Scientist: The target is a phage repressor protein from Comamonadaceae.

Target sequence: MNTDFGKRLKEARKHAGLTQQQLARKVGIGQSTIAELERSGLGSSHVTAIAVACGVSPFWLADGKGSMLSEANTSPGPEMKGMYPLLSEVQAGRWTELCTGFQSSDAQDWRPSTKNLGPCGFMLRVRGRSMENPGGSPSFTEGMILHINPDIDPLPGHFVVVRRSATDETTFKRYLLIEGAPYLEAINPDWPKDEKYLKLMPGDAWCGVVVDASLGGLI

Starting binder: SYSDEEVDEAMEEAIRIFRRIRKEMQKISEDYEYKIAVLRAYMRILRELRENLEDDDDEDVKEVVRYIDFIMDYIRFRIAQLEEIIRRR

Computed backbone of the complex, before any changes:
């Protein structure tokens, strides 16, 4: 019967396309040690080296926590100045759990920003029309790319990305403080009146402050 | 010197600390003084962790120390931001 650790180790090794012997050589331990760990291991003093050799998160490998393809690696990121990952709404809503401050080459789509978005900076594509403001400024149309710094503490008037705890959905709105209570505003003047202002609830979470926006690629 | 398991545990602890700090900073709250207090508490924990490791020549231990230093710099940056917010109130 394979242990949970042994199952993750085998999965990591297969992800890397390595035989037990190849992995053992990369880590500097015996092939029989890898085989025993996959069969019945509960952990290893070499878990970080194994995770690096396999291109997976050491945190996931050791404990099964987080994702296998976490952006955690051995170096602090984001020293790739000016380039940030374009994330899905799901990824953006969980970015606190995914980002460790290390850069990863696993991201499929990286976009430039002239703004410093911090060590966990990211990009998000605008969906929907709630932040469209025809004839006004700013206006955020569907398909635009938001440049988001998750390490800025939001202030009233900032444009923000929030994960709503009740729905587990990520939303992009303007942050307002109305009589001491935090609200989200859809800036579209044609947005339905009863949906224009949403009170932020204690379980909601800041995902970041939008500090810039760019077109989603004309070519 | 430290065993491979001790190095791994220290790195995992540092990662958990960074995640917990970010979870606290994600909370929707204007109690900026409380957020600073949380950051200072984690700074003390990180200083102790760093002190146990900082004189070791092992490259794996040095990597943990570099990550701890990154988290400590992050804390300093966040405290400075929060203090500026408080000052401008």
């Amino acid at each position: 019967m394979n242990t949970d650790f042994g199952k993750r180790l085998k999965e990591a090794r297969k992800h890397a396309g390595l035989t037990q012997q190849q992995l053992a050589r990369k880590v500097g331990i015996g092939q029989s040690t890898i085989a025993e760990l996959e069969r019945s291991g509960l952990g290893s003093s070499h878990v970080t080296a194994i995770a690096v050799a396999c291109g997976v998160s050491p945190f996931w490998l050791a404990d099964g926590k987080g994702s296998m393809l976490s952006e955690a690696n051995t170096s602090p990121g984001p020293e790739m100045k000016g380039m940030y990952p374009l994330l899905s709404e799901v990824q953006a809503g969980r970015w606190t759990e995914l980002c460790t401050g290390f850069q990863s080459s696993d991201a499929q789509d990286w976009r430039p920003s002239t703004k410093n978005l911090g060590p966990c900076g990211f990009m998000l594509r605008v969906r929907g029309r709630s932040m469209e403001n025809p004839g006004g400024s700013p206006s955020f149309t569907e398909g635009m790319i938001l440049h988001i710094n998750p390490d800025i503490d939001p202030l009233p008037g900032h444009f923000v990305v929030v994960r709503r705890s009740a729905t587990d959905e990520t939303t992009f709105k303007r942050y307002l403080l109305i009589e001491g209570a935090p609200y989200l505003e859809a800036i579209n003047p044609d947005w339905p009146k009863d949906e224009k202002y949403l009170k932020l609830m204690p379980g909601d979470a800041w995902c970041g402050v939008v500090v810039d926006a760019s077109l989603g690629g004309l070519i | 010197s430290y065993s491979d398991e001790e190095v791994d545990e220290a790195m995992e602890e540092a990662i958990r600390i960074f995640r917990r700090i970010r979870k606290e900073m994600q909370k929707i709250s204007e109690d900026y003084e409380y957020k600073i207090a949380v950051l200072r508490a984690y700074m003390r924990i990180l200083r102790e962790l760093r002190e146990n490791l900082e004189d070791d020549d092992d490259e794996d231990v040095k990597e943990v120390v570099r990550y701890i230093d990154f988290i400590m710099d992050y804390i300093r940056f966040r405290i400075a931001q929060l203090e500026e917010i408080i000052r401008r109130r």

Colleague: Every structure and binding outcome here comes from computation, not from measurement.

Scientist: The first step mutates the binder's L to K at position 82. What happens?

Colleague: The modelled interaction gets stronger. L82, in the binder's third helix, rests against target D153 but cannot answer its negative charge. Lysine keeps that contact and adds a salt bridge, which probably explains the gain. The pose also shifts, and binder Q81 gains a hydrogen bond to the D153 backbone. This becomes the parent sequence.

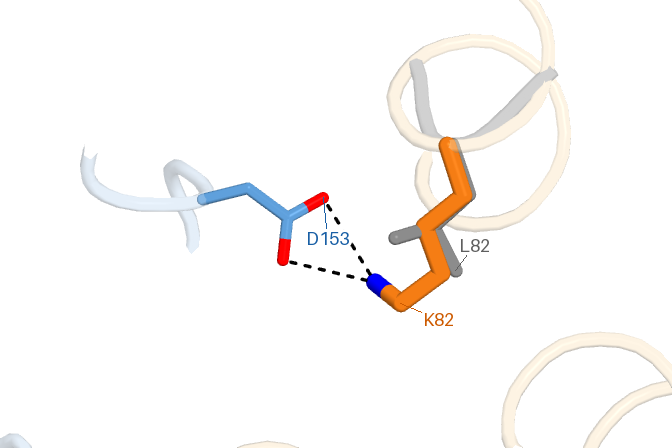
L to K at position 82 beside target D153, with the old side chain gray, the new one orange and target residues blue. These views use one predicted model apiece and draw its polar contacts as dashes; only those that persist from model to model count as bonds in the text.

Scientist: What about D to Q at position 8?

Colleague: That is predicted to be neutral. In the shifted pose, binder D8 in the first helix forms a salt bridge with target K14. Glutamine makes no lasting contact, so the bridge seems dispensable. The parent sequence stays.

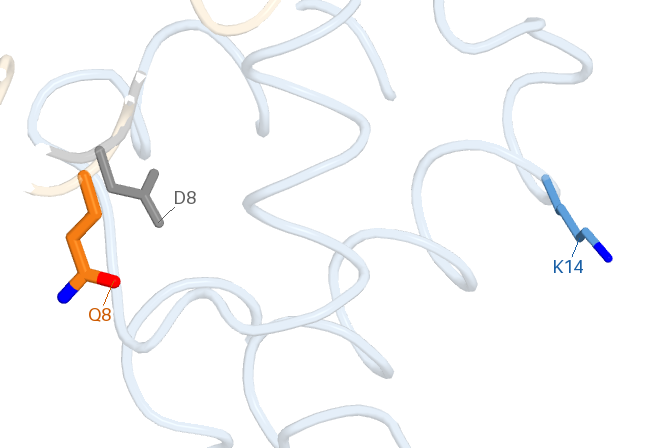
D to Q at position 8, with target K14.

Scientist: And R to K at position 22?

Colleague: Computed binding hardly moves. Binder R22, in the first helix, leans on target C120. Lysine keeps the positive charge and that contact, while also reaching target T96 and T100 and pairing with D151. The added contacts bring no clear benefit, so R22 remains.

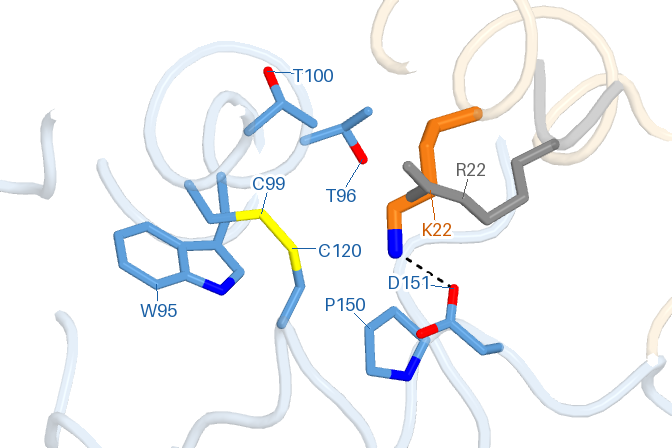
R to K at position 22, with target residues including T96, T100, C120 and D151.

Scientist: How does F to Y at position 18 fare?

Colleague: It is predicted to boost binding. Binder F18, in the first helix, only grazes target T100 and P119, whereas tyrosine settles against T100. Its hydroxyl may make the ring a better match for this partly polar loop. The pose shifts too, bringing binder F77 onto target D151 and parting binder D8 from target K14, so the gain may not be purely local. Y18 joins the parent sequence.

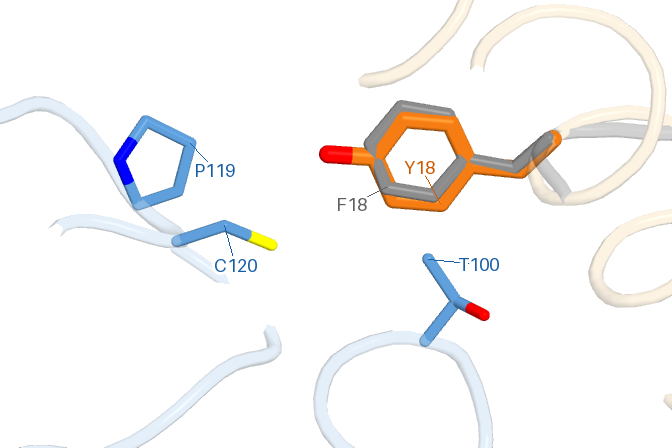
F to Y at position 18, with target T100, P119 and C120.

Scientist: Next is I to L at position 28.

Colleague: The modelled interaction gets weaker. Binder I28 sits in the loop after the first helix, nestled against target L200, D204, A205 and W206. Leucine loses A205, and the pose shifts. Both side chains are hydrophobic and equal in size, but leucine branches farther from the backbone, so shape is the likely problem. I28 stays.

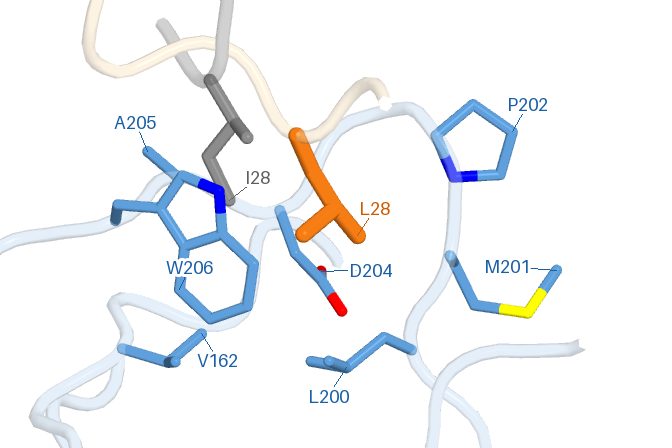
I to L at position 28, with target residues including L200, D204, A205 and W206.

Scientist: What does Y to L at position 67 do?

Colleague: It leaves computed binding about level. Binder Y67, in the third helix, lies against target P76, and leucine does the same despite a shift in pose. A nonpolar surface appears sufficient for this proline, with no need for a ring or hydroxyl. The mutation is not kept.

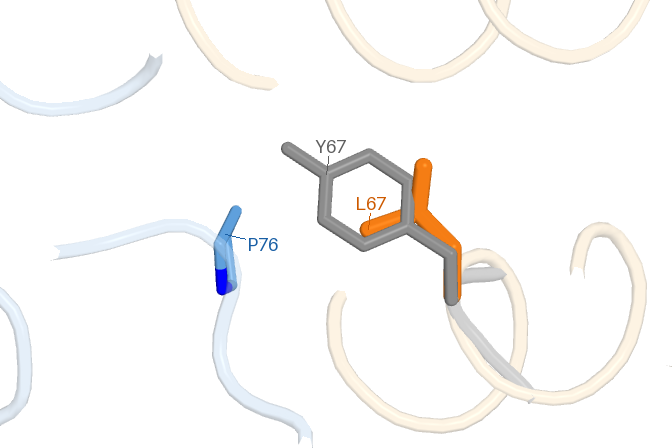
Y to L at position 67, with target P76.

Scientist: This step combines I to H at position 15, Y to G at position 74 and Q to N at position 81.

Colleague: Computed binding goes down sharply. Binder position 15, in the first helix, only brushes the target with either residue. In the third helix, Y74 lies on target D151, a contact glycine loses, and glycine also tends to destabilize helices. Binder Q81 hydrogen bonds to the backbone of target D151 and D153, while the shorter asparagine scarcely reaches D153. The pose shifts and other contacts loosen. Losing hold of this acidic loop is a plausible cause, but no single mutation can be blamed. All are discarded.

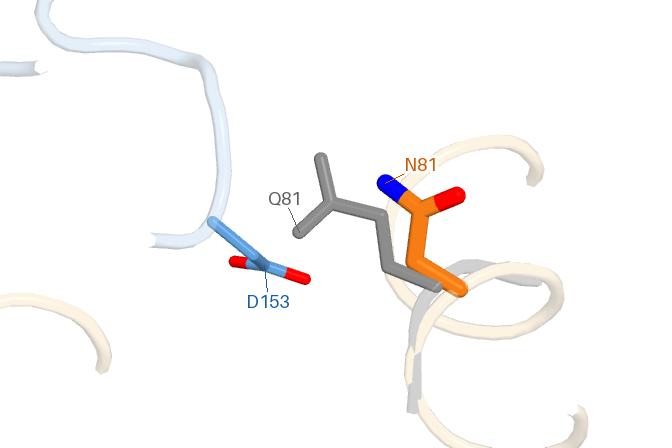
Q to N at position 81, with target D153.

Scientist: And R to E at position 66?

Colleague: The charge reversal is predicted to be neutral. Neither residue at this position in the binder's third helix holds a stable contact with the target, which probably explains the indifference. The parent sequence is unchanged.

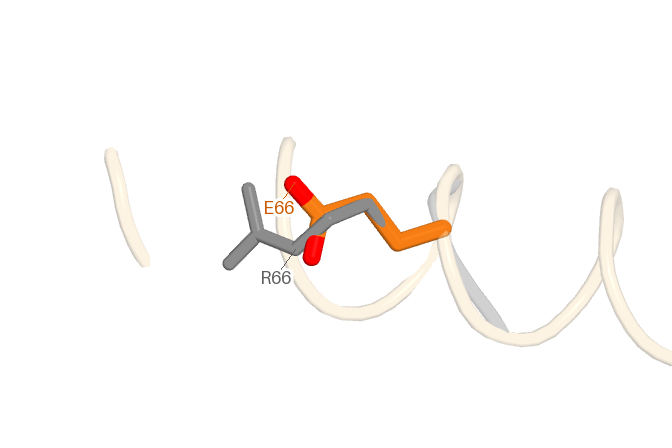
R to E at position 66, with no target residue near enough to draw.

Scientist: What comes of Q to Y at position 81?

Colleague: It is predicted to impair binding severely. Tyrosine still presses against target I152 and D153, but glutamine's hydrogen bonds to the D151 and D153 backbone disappear. The pose shifts, and binder F77 comes off target D151. Together with the asparagine variant, this suggests the site needs an amide with the right reach, which bulk cannot replace. Q81 is retained.

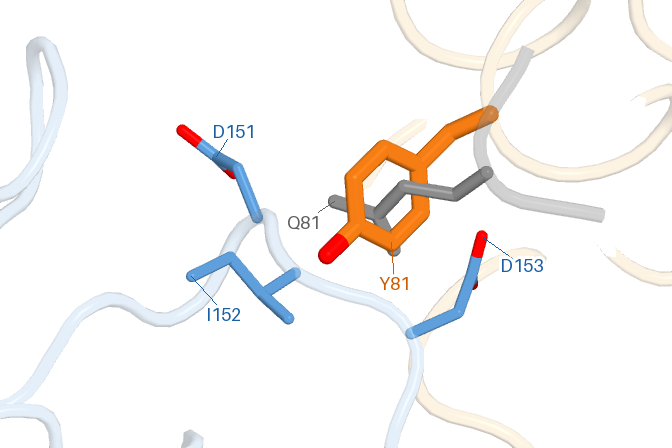
Q to Y at position 81, with target D151, I152 and D153.

Scientist: How about K to M at position 23?

Colleague: The modelled interaction is about as strong as before. Binder K23, in the first helix, forms a salt bridge with target E97. Methionine gives that up and only skims target T96. The bridge apparently contributes little, perhaps because water competes for the charges. K23 stays in the parent sequence.

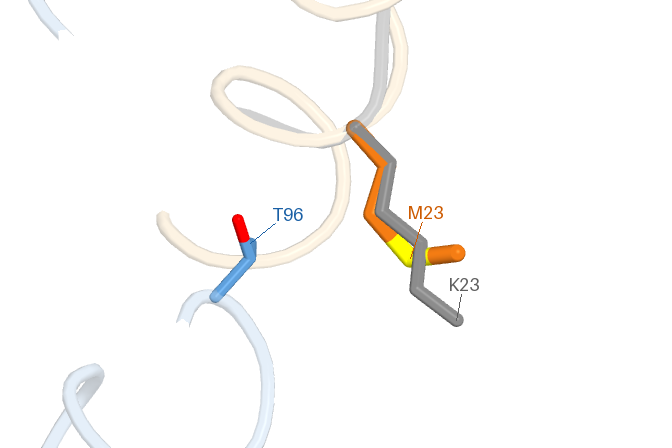
K to M at position 23, with target T96.

Scientist: What is the result of I to V at position 28?

Colleague: There is no real change in computed binding. Valine is smaller, yet it keeps isoleucine's contacts with target L200, D204, A205 and W206. Both branch right next to the backbone, unlike leucine, which supports the idea that shape matters here. The parent sequence keeps I28.

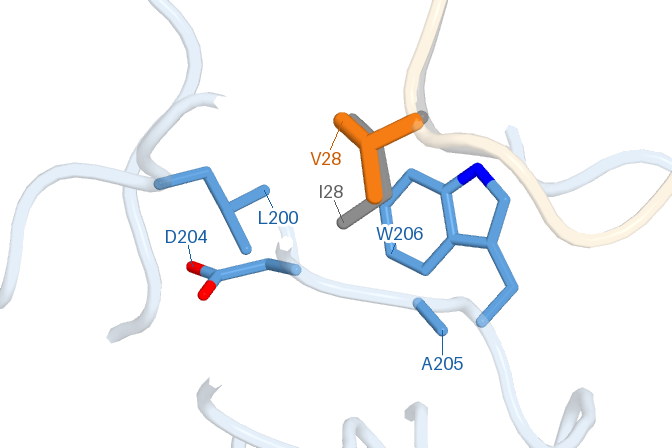
I to V at position 28, with target L200, D204, A205 and W206.

Scientist: Now take D to E at position 8, K to I at position 23 and Q to S at position 26.

Colleague: Together they are predicted to improve binding. All lie in the binder's first helix. Position 8 has no persistent target contact before or after. I23 trades the salt bridge with target E97 for packing against T96. S26 loses glutamine's side-chain hydrogen bonds to target T96 and the W206 backbone, but keeps the backbone-to-backbone bond with W206. The pose shifts, and a smaller residue beside a hydrophobic one may seat the helix better, though the credit cannot be divided. All three enter the parent sequence.

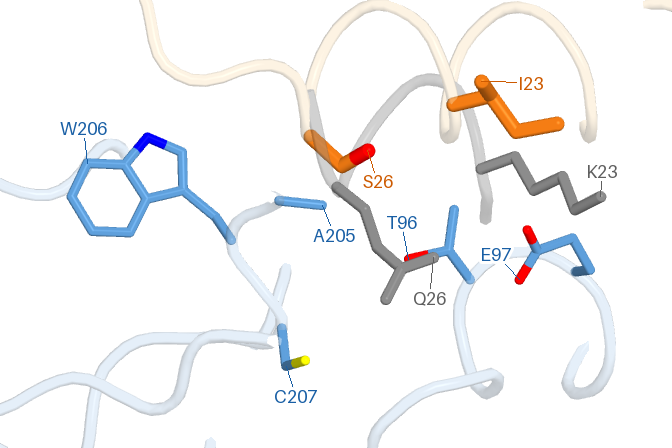
Q to S at position 26 and K to I at position 23, with target residues including T96, E97 and W206.

Scientist: What about K to R at position 82?

Colleague: The modelled interaction gets much weaker. Like lysine, arginine lies against target D153 and forms a salt bridge with it, so the contacts do not explain the drop. Positive charge alone is evidently no guarantee here, and K82 stays.

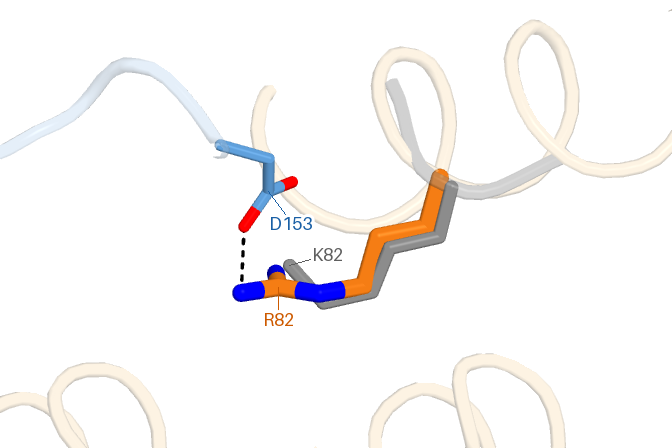
K to R at position 82, with target D153.

Scientist: And E to D at position 59?

Colleague: The predicted effect is neutral. This position in the binder's third helix has no sustained target contact with either acidic residue, so shortening it presumably disturbs little. The mutation is not adopted.

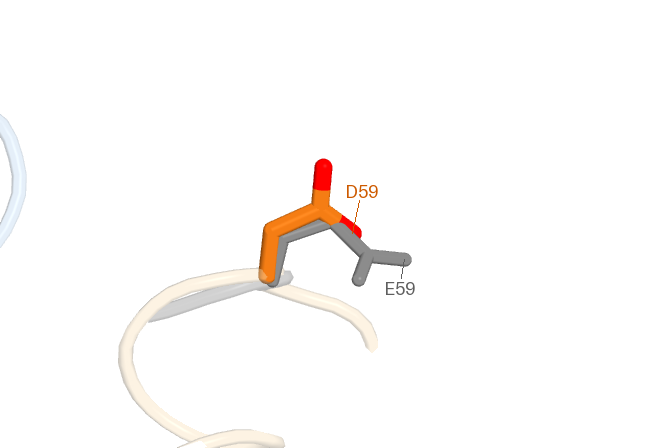
E to D at position 59, with no target residue near enough to draw.

Scientist: Suppose we combine Y to K at position 18, K to Y at position 27 and F to W at position 77.

Colleague: That is predicted to be strongly deleterious. Binder Y18 rests on target T100, which lysine hardly reaches, and neighbouring binder R19 stops packing against target E97. Binder loop position 27 only brushes target W206 either way, and W77 in the third helix lies on target D151 as F77 does. Losing the ring at 18 is a reasonable suspect, but this step does not isolate it. None is carried forward.

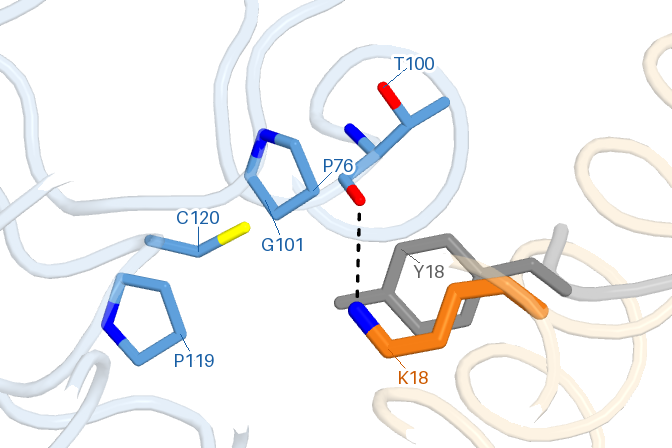
Y to K at position 18, with target residues including T100, G101 and P119.

Scientist: What happens with R to N at position 22?

Colleague: It is predicted to diminish binding greatly. In the current parent sequence, R22 lies against target C99 and C120 and forms a salt bridge with D151. With asparagine the binder adopts a different pose, where N22 meets target L177, P182 and the G180 backbone instead. Since lysine was tolerated earlier, a long, positive side chain probably helps hold the original arrangement. R22 stays.

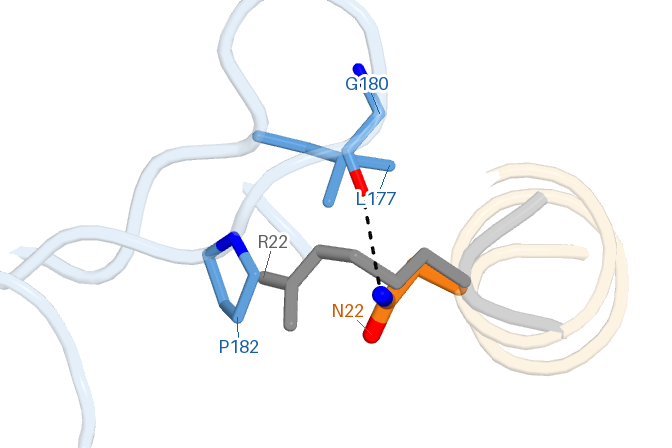
R to N at position 22, with target L177, G180 and P182.

Scientist: Which design comes out best overall?

Colleague: The one carrying E8, Y18, I23, S26 and K82. Its predicted binding is far stronger than the starting binder's, and its interface is modelled with confidence.

Final binder: SYSDEEVEEAMEEAIRIYRRIRIEMSKISEDYEYKIAVLRAYMRILRELRENLEDDDDEDVKEVVRYIDFIMDYIRFRIAQKEEIIRRR

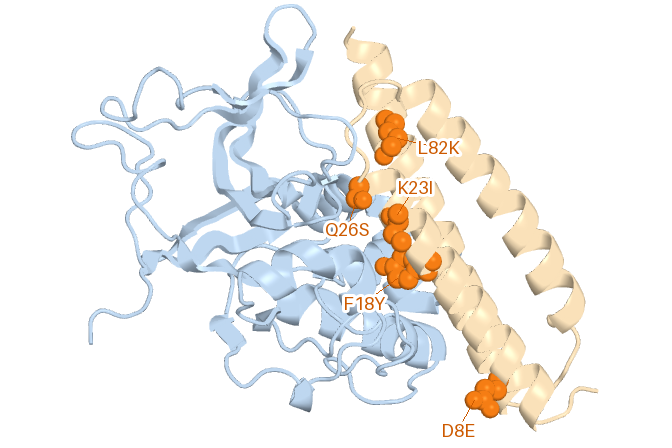
The whole final complex, with the target pale blue, the binder pale orange and side chains that differ from the start as orange spheres.

Scientist: So what does this target want from a binder?

Colleague: The predictions favor a close hold on the target's acidic loop from D151 to D153. The binder's third helix supplies glutamine at 81 for backbone hydrogen bonds and lysine at 82 for a salt bridge, supported by R78 and the rings of Y74 and F77.

In the binder's first helix, they favor tyrosine at 18 against target T100 and a long, positive residue at 22 near target C120 and D151. Isoleucine at 23 and serine at 26, beside target T96 and W206, are supported only as a package with E8. Binder position 28 suits isoleucine or valine against target L200, A205 and W206. Binder positions 8, 59, 66 and 67 tolerate the single mutations tried.

The predictions argue against leucine at binder position 28, asparagine at 22, tyrosine at 81 and arginine at 82, and, less directly, against removing the rings at 18 and 74 or shortening Q81.